# Nanobody mutations against a Roizmanbacteria protein

The target is the intervening sequence protein of Candidatus Roizmanbacteria, or possibly one domain of it.

Target sequence: MIRSFRDLEIYNVSFNLMIIIHKEVIKFPLIEKNDLISQMRRASKSIPVNIAEGWAKRVHEKEFKKHLGSALGSANEMEVHLETAKALNYLNKSMSDNLIIKYQRLGGKISNLIKRWKT

Starting nanobody, numbered sequentially like the target: QVQLQESGGGLVQAGGSLRLSCAASGRSISDLSSGWFRQAPGKEREFVATILGRYDFPYYTDSVKGRFTISRDNAKNTVYLQMNSLKPDDTAVYYCAASDGGSKLITSAEDADYWGQGTQVTVSS

Predicted starting complex, target first:
């Protein structure tokens, strides 16, 4: 039963991913503080926030899908940031690849919800 | 009240494998997040692996990634830690941990509501 956005898998997965990202980016070089670190913190937060905001508007099909689209866009953005972090050796290959896969799967789940949502 | 009981520890040669089990009672593990921690002599208890109760979403510390797998069997109300390619540095008491709600990963000891008694794993060279 889905009574709240907190019952959505995409919310819970994106929230836990956001916490992981915030812990990992602390390890990046200070030159990235206002660049890659800032962008990854912002993009990872955007996903659960857009899911929650869109859920509140879910009776308006277009508004819900608009927010889910923003969340999907931020999931894709996180994939690029993680590839960048891997290429610059800020994250080891195993950690980066695992997180990239998790964001790809999250993106797939968001995309499926966009396709199937009807009011 | 939730109770957790670990089993499957023991002595194993480096490169070997062990599977730890954590049997839960009192609540369904689908309503709990689960995790494994370990404590070597003279060290603090450290995070090893965790999995959400409601979703197939595992997460691991760097040093065990690719070697350890956390999983659940809801029918047996049991969480597993499959440990492959064991190294002497994996020697520790392994503790099962669980948290109410099933929606938050357990990545630090403060996240856990319930603990098992621990099972010893010793990896000889």
């Amino acid at each position: 039963m889905i009574r709240s956005f907190r019952d959505l898998e995409i919310y819970n997965v994106s929230f836990n991913l956001m916490i992981i990202i915030h812990k990992e980016v602390i390890k990046f070089p200070l030159i990235e503080k206002n660049d890659l670190i800032s962008q990854m913190r912002r993009a990872s937060k955007s996903i659960p926030v857009n899911i929650a905001e869109g859920w509140a508007k879910r009776v308006h099909e277009k508004e819900f899908k608009k927010h889910l689209g923003s969340a999907l866009g931020s999931a894709n953005e996180m994939e690029v940031h993680l590839e960048t972090a891997k290429a610059l050796n800020y994250l080891n290959k195993s950690m980066s690849d695992n997180l990239i896969i998790k964001y790809q799967r999250l993106g797939g789940k968001i995309s499926n919800l966009i396709k199937r949502w009807k009011t | 009240q939730v109770q957790l009981q670990e089993s499957g520890g023991g002595l194993v040669q480096a490169g070997g494998s062990l599977r730890l089990s954590c049997a839960a009672s009192g609540r369904s593990i689908s309503d709990l997040s689960s995790g494994w921690f370990r404590q070597a002599p003279g060290k603090e208890r450290e995070f090893v692996a965790t999995i959400l109760g409601r979703y197939d979403f595992p997460y691991y510390t760097d040093s065990v990634k690719g070697r350890f797998t956390i999983s659940r069997d809801n029918a047996k109300n049991t969480v597993y830690l499959q440990m492959n390619s064991l190294k002497p540095d994996d020697t520790a008491v392994y503790y099962c941990a669980a948290s109410d709600g099933g929606s938050k990963l357990i990545t630090s000891a403060e996240d856990a509501d319930y603990w098992g008694q621990g099972t010893q794993v010793t990896v000889s060279s």

All structures and binding effects described here were predicted by computation, not measured.

## Candidate 1

The nanobody mutations Arg54→Asn + Tyr59→Leu were predicted to destabilize the complex strongly. In CDR2, Arg54 had formed a salt bridge with target Asp7, while Tyr59 lay against target Ile20 and hydrogen-bonded to Glu24. The variant had no reliable pose; losing either the charge or the ring could have been responsible.

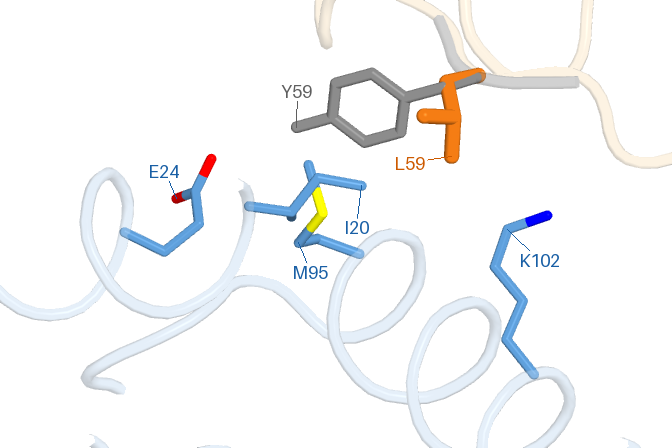
Tyr59→Leu on the earlier pose, with the old side chain gray, the new one orange, and target residues including Ile20 and Glu24 blue. Dashes in these pictures mark polar contacts in a single prediction; a bond that most other predictions lack is treated as absent in the text.

## Candidate 2

Phe57→Tyr + Tyr59→Met also brought a large predicted destabilization. Phe57 had rested on the target's Val13, Leu17 and Lys102, a largely nonpolar patch that may accommodate a hydroxyl poorly. However, methionine removed the ring at 59 too, and without a dependable pose the effects could not be separated.

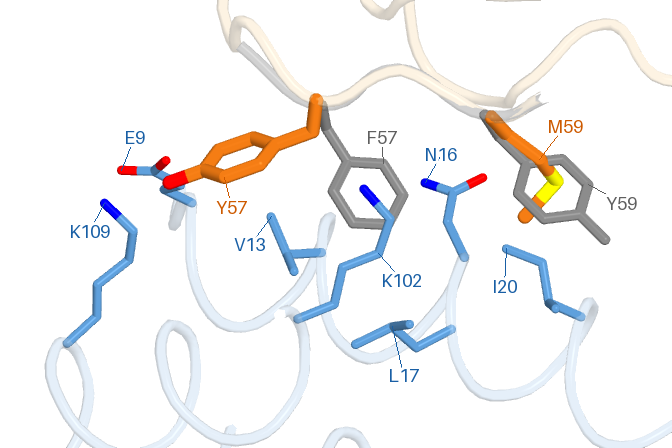
Phe57→Tyr + Tyr59→Met on the earlier pose, near target Val13, Leu17, Ile20 and Lys102.

## Candidate 3

With Tyr55→Arg + Leu105→Arg, the complex was predicted to be far less stable. Tyr55 had packed against target Glu9 and Asn12, hydrogen-bonding to Asn12 and the Asp7 backbone. Leu105, in CDR3, had met target Asn16 through packing and a backbone hydrogen bond. Flexible, charged arginines may fit these sites badly, though no clear pose showed how.

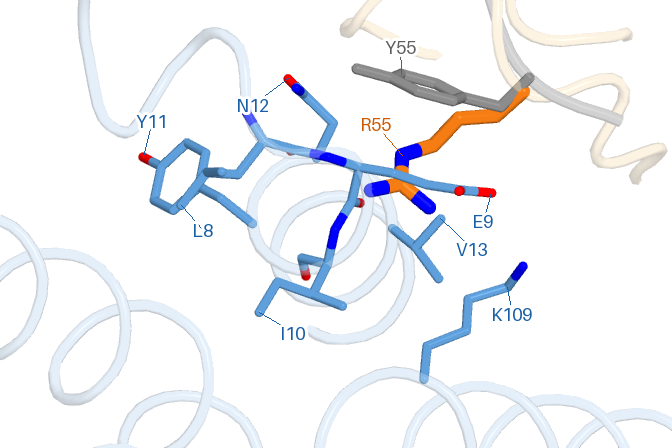
Tyr55→Arg on the earlier pose, near target Glu9 and Asn12.

## Candidate 4

Tyr55→Thr + Pro58→Thr was predicted to destabilize the complex severely, leaving its pose uncertain. Threonine is probably too short to replace the ring against target Glu9 and Asn12. Pro58 had bonded to target Lys102 through its backbone, which threonine could in principle also do.

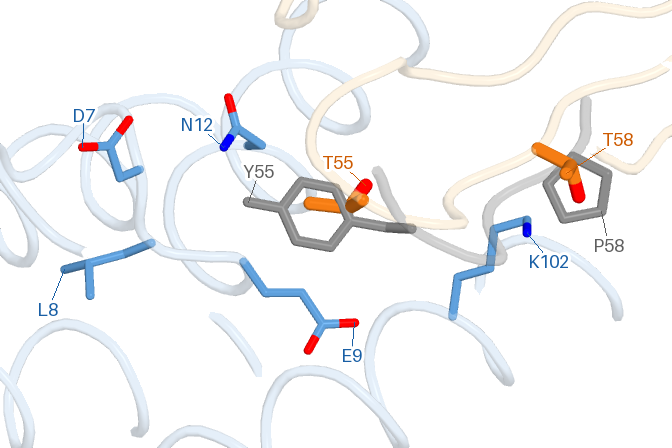
Tyr55→Thr + Pro58→Thr, with target Glu9, Asn12 and Lys102.

## Candidate 5

For Ser103→Tyr + Lys104→Tyr, the prediction was marked destabilization. The backbone of Ser103 had hydrogen-bonded to target Asn16, which Lys104 only grazed. The added bulk may have distorted CDR3, but the variant could not be placed with confidence.

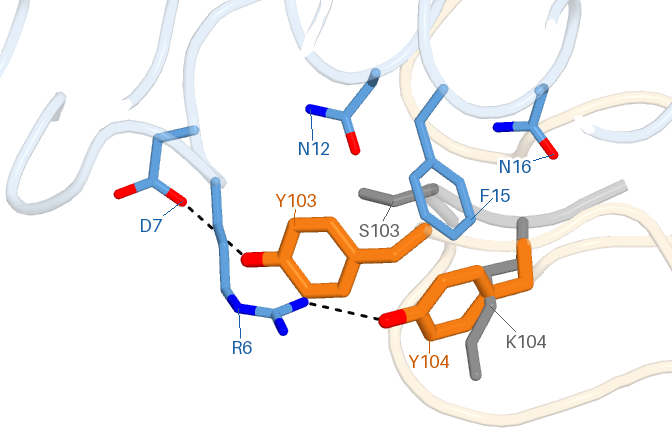
Ser103→Tyr + Lys104→Tyr, with target Asn12, Phe15 and Asn16.

## Candidate 6

Tyr55→Ser alone was predicted to destabilize the complex greatly, and no reliable pose remained. Serine keeps a hydroxyl but lacks the ring's reach and surface. This suggested that covering target Glu9 and Asn12 takes more than a small polar group.

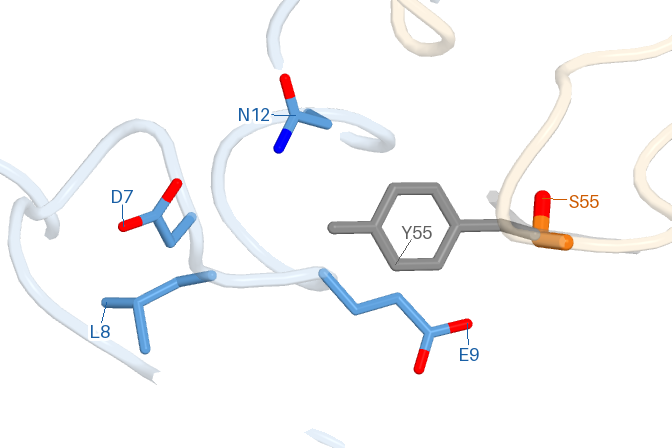
Tyr55→Ser on the earlier pose, near target Asp7, Glu9 and Asn12.

## Candidate 7

Leu52→Ser + Tyr55→Ser likewise gave a large predicted destabilization. Leu52, in CDR2, had leaned on target Asn16. Since serine at 55 was enough to upset the pose by itself, this result said little about position 52.

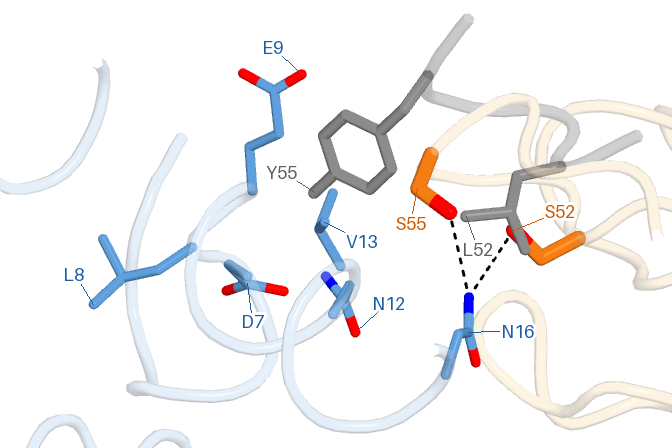
Leu52→Ser + Tyr55→Ser, with target Glu9, Asn12 and Asn16.

## Candidate 8

Tyr55→Lys + Pro58→Val was predicted to destabilize the complex sharply, with no trustworthy pose. Lysine might have paired with target Asp7 or Glu9, but it lacks a flat packing face. Valine's effect on the backbone bond to target Lys102 was unknown. The starting nanobody remained the best design so far.

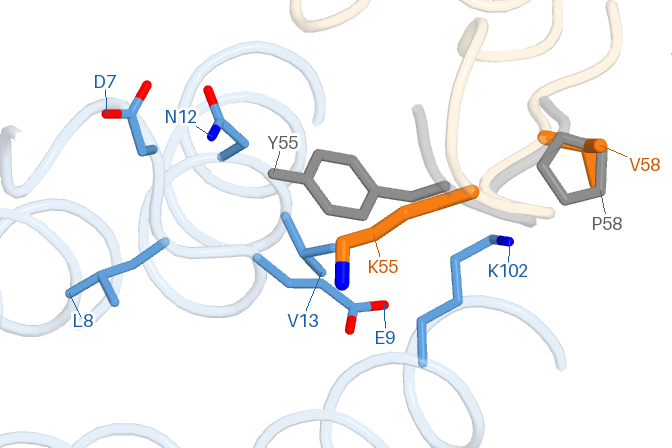
Tyr55→Lys + Pro58→Val on the earlier pose, near target Asp7, Glu9 and Lys102.

## Candidate 9

Pro58→Ala + Ser103→Asn was predicted to stabilize the complex, and both mutations were carried forward. Ala58 kept the backbone hydrogen bond to target Lys102, and Asn103 kept the one to target Asn16. Elsewhere, the nanobody's Thr107 lost its bond to target Lys23. These contacts did not explain the gain, and neither mutation could be credited separately.

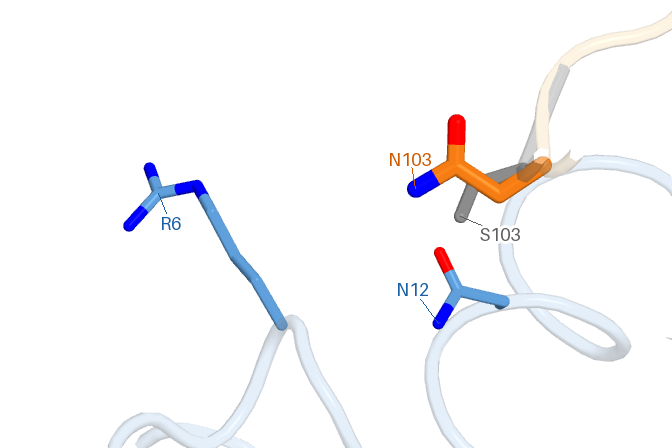
Ser103→Asn, with target Arg6 and Asn12.

## Candidate 10

Tyr59→Ser was predicted to destabilize the complex heavily. In the best design so far, Tyr59 packed against target Ile20 and Met95 and hydrogen-bonded to Glu24. The serine variant had no dependable pose, probably because so small a residue cannot cover the two hydrophobic side chains.

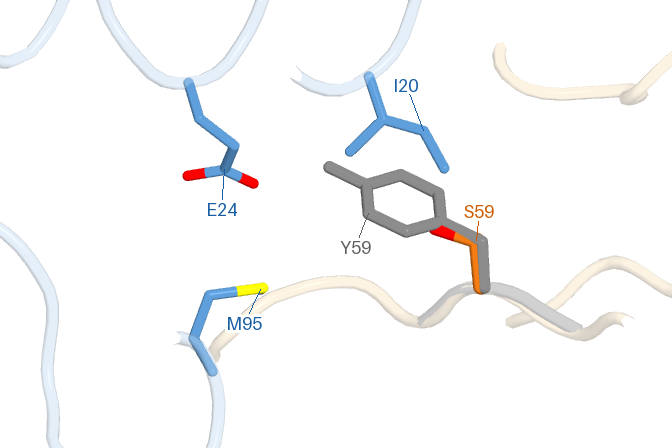
Tyr59→Ser on the earlier pose, near target Ile20, Glu24 and Met95.

## Candidate 11

Ala58→Trp + Lys104→Tyr left predicted stability about unchanged and was not kept. Trp58 retained the backbone bond to target Lys102 and added packing against it, while Tyr104 settled against target Phe15. The nanobody's Thr107 regained its bond to target Lys23, but Tyr59 lost contact with target Met95, perhaps offsetting the additions. Tolerance of Tyr104 here hinted that Tyr103 had been the difficulty in candidate 5.

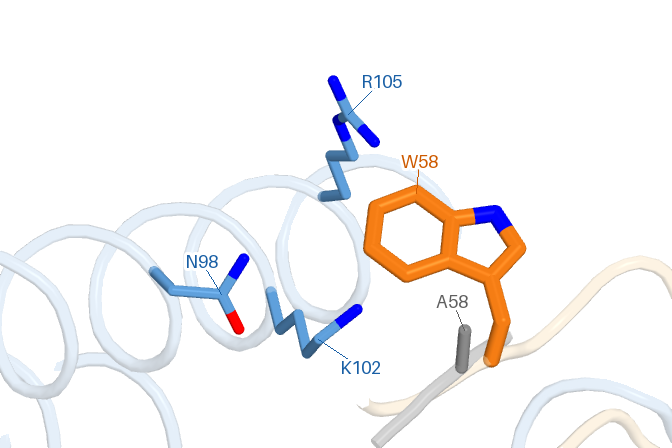
Ala58→Trp, with target Asn98, Lys102 and Arg105.

## Candidate 12

Strong destabilization was predicted for Leu52→Val + Tyr59→Arg. Leu52 now only brushed target Asn16, so the likelier cause was replacing the ring over target Ile20 and Met95 with a charged chain. No convincing pose emerged, despite a possible partner for arginine in target Glu24.

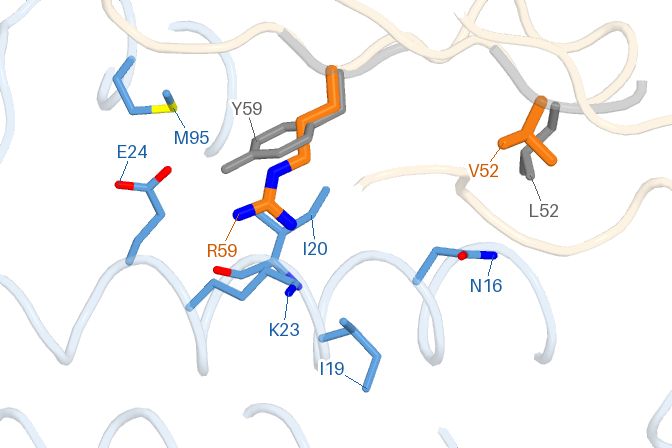
Leu52→Val + Tyr59→Arg on the earlier pose, near target Asn16, Ile20, Glu24 and Met95.

## Candidate 13

Tyr55→Trp was predicted to stabilize the complex and joined the best design so far. Tryptophan gave up the hydrogen bond to target Asn12 but packed against Asp7 as well as Glu9 and Asn12. The nanobody's Thr107 also recovered its bond to target Lys23. Together with the earlier variants at 55, this suggested that a broad aromatic face mattered more than a hydroxyl.

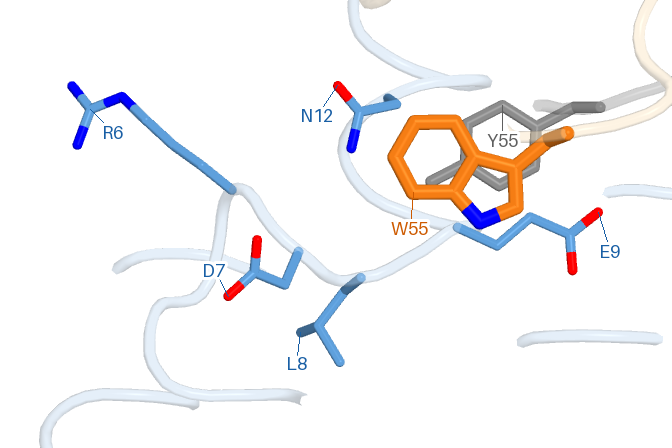
Tyr55→Trp, with target Asp7, Glu9 and Asn12.

## Candidate 14

With Asn103→Asp + Leu105→Val, the prediction was severe destabilization and an uncertain pose. Both original residues had made backbone hydrogen bonds to target Asn16, and Leu105 had also packed against it. A new negative charge or the shorter, β-branched valine might have disturbed this arrangement.

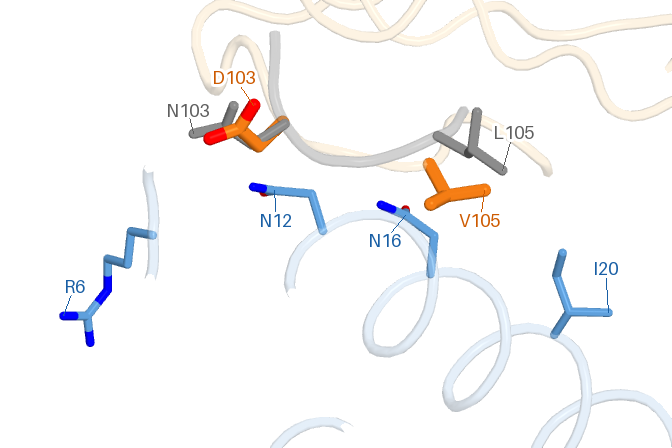
Asn103→Asp + Leu105→Val on the earlier pose, near target Arg6, Asn12 and Asn16.

## Candidate 15

Tyr59→Phe + Ser108→Gly was predicted to stabilize the complex, and both were adopted. By this stage Tyr59 packed only on target Ile20 and no longer bonded to Glu24, whereas Phe59 reached both Ile20 and Met95. In CDR3, Gly108 just skimmed target Lys23, as serine had. A fully nonpolar ring plausibly suited the hydrophobic patch, although glycine may have contributed.

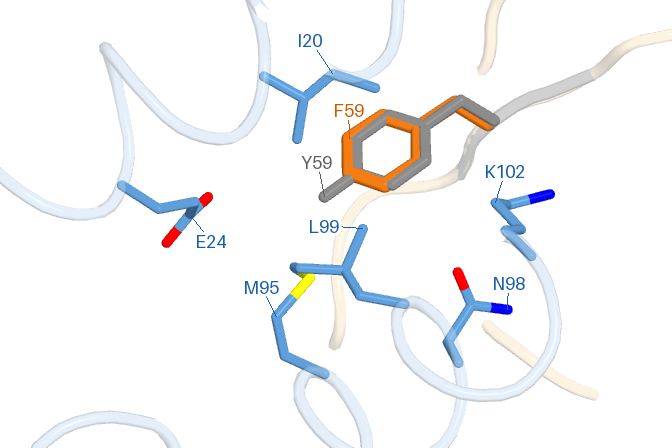
Tyr59→Phe, with target Ile20, Glu24 and Met95.

## Candidate 16

Leu52→Asn + Asp111→Asn was predicted to destabilize the complex greatly. Asp111, in CDR3, had formed a salt bridge with target Lys23, which neutral asparagine cannot reproduce. Leu52 had scarcely met target Asn16, but might have supported its own loop. With no reliable pose, the lost charge was only the leading suspect.

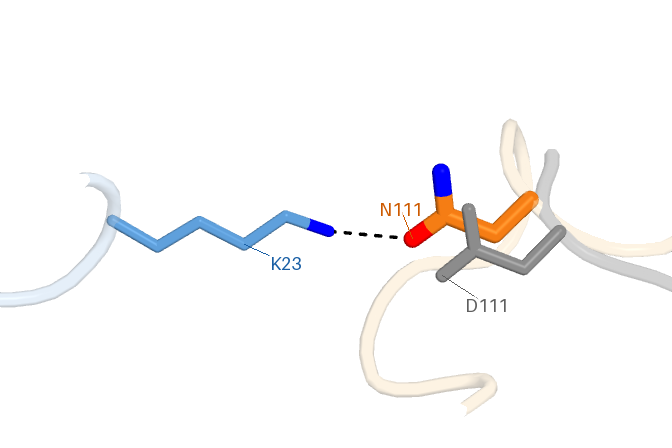
Asp111→Asn, with target Lys23.

## Candidate 17

Leu52→Phe + Asn103→Asp gave a large predicted destabilization and no credible pose. Phenylalanine may have crowded the space beside target Asn16, or aspartate may have unsettled the backbone bond from 103 to that residue. Asp103 also appeared in candidate 14 but was never tested alone.

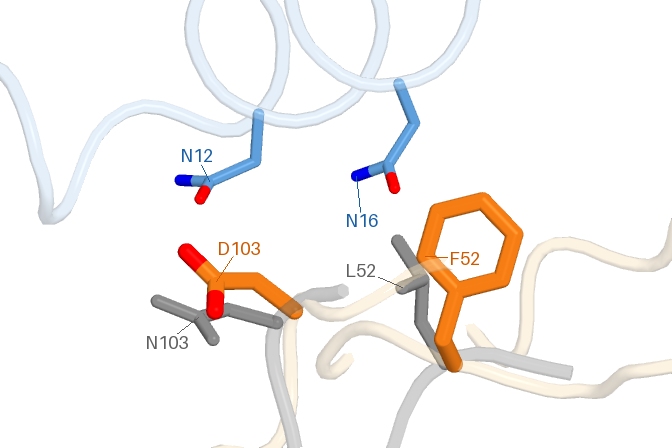
Leu52→Phe + Asn103→Asp on the earlier pose, near target Asn12 and Asn16.

## The resulting design

The best design overall was candidate 15, carrying Tyr55→Trp + Pro58→Ala + Tyr59→Phe + Ser103→Asn + Ser108→Gly. Its complex was predicted to be far more stable than the starting one, with moderate confidence in the interface.

Final sequence: QVQLQESGGGLVQAGGSLRLSCAASGRSISDLSSGWFRQAPGKEREFVATILGRWDFAFYTDSVKGRFTISRDNAKNTVYLQMNSLKPDDTAVYYCAASDGGNKLITGAEDADYWGQGTQVTVSS

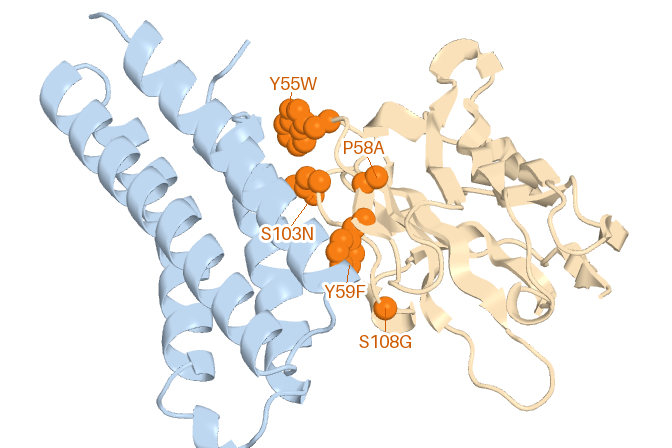
The final complex, with the target pale blue, the nanobody pale orange and the mutated side chains as orange spheres.

## What this target wants from a binder

The predictions favored three aromatic residues in CDR2: Trp55 against target Glu9 and Asn12, Phe57 against target Val13, Leu17 and Lys102, and Phe59 against target Ile20 and Met95. The evidence was clearest at 55 and 59, where single mutations were tested.

Polar contacts surrounded these rings. The nanobody's Arg54 and Asp111 formed salt bridges with target Asp7 and Lys23, respectively, and Thr107 also bonded to Lys23. Backbone hydrogen bonds linked Ala58 to target Lys102, and Asn103 and Leu105 to target Asn16, where the leucine also packed. In the framework, Asp62 bonded to target Asn92, Ser94 and the Met95 backbone, and Lys65 rested on target Asn98; neither was varied.

Above all, the predictions argued against non-aromatic residues at nanobody positions 55 and 59. On weaker evidence from paired mutations, they favored keeping both salt bridges, Leu52 and Leu105, and avoiding tyrosine or aspartate at 103. Extra bulk at 58 and 104 was tolerated but brought no predicted benefit.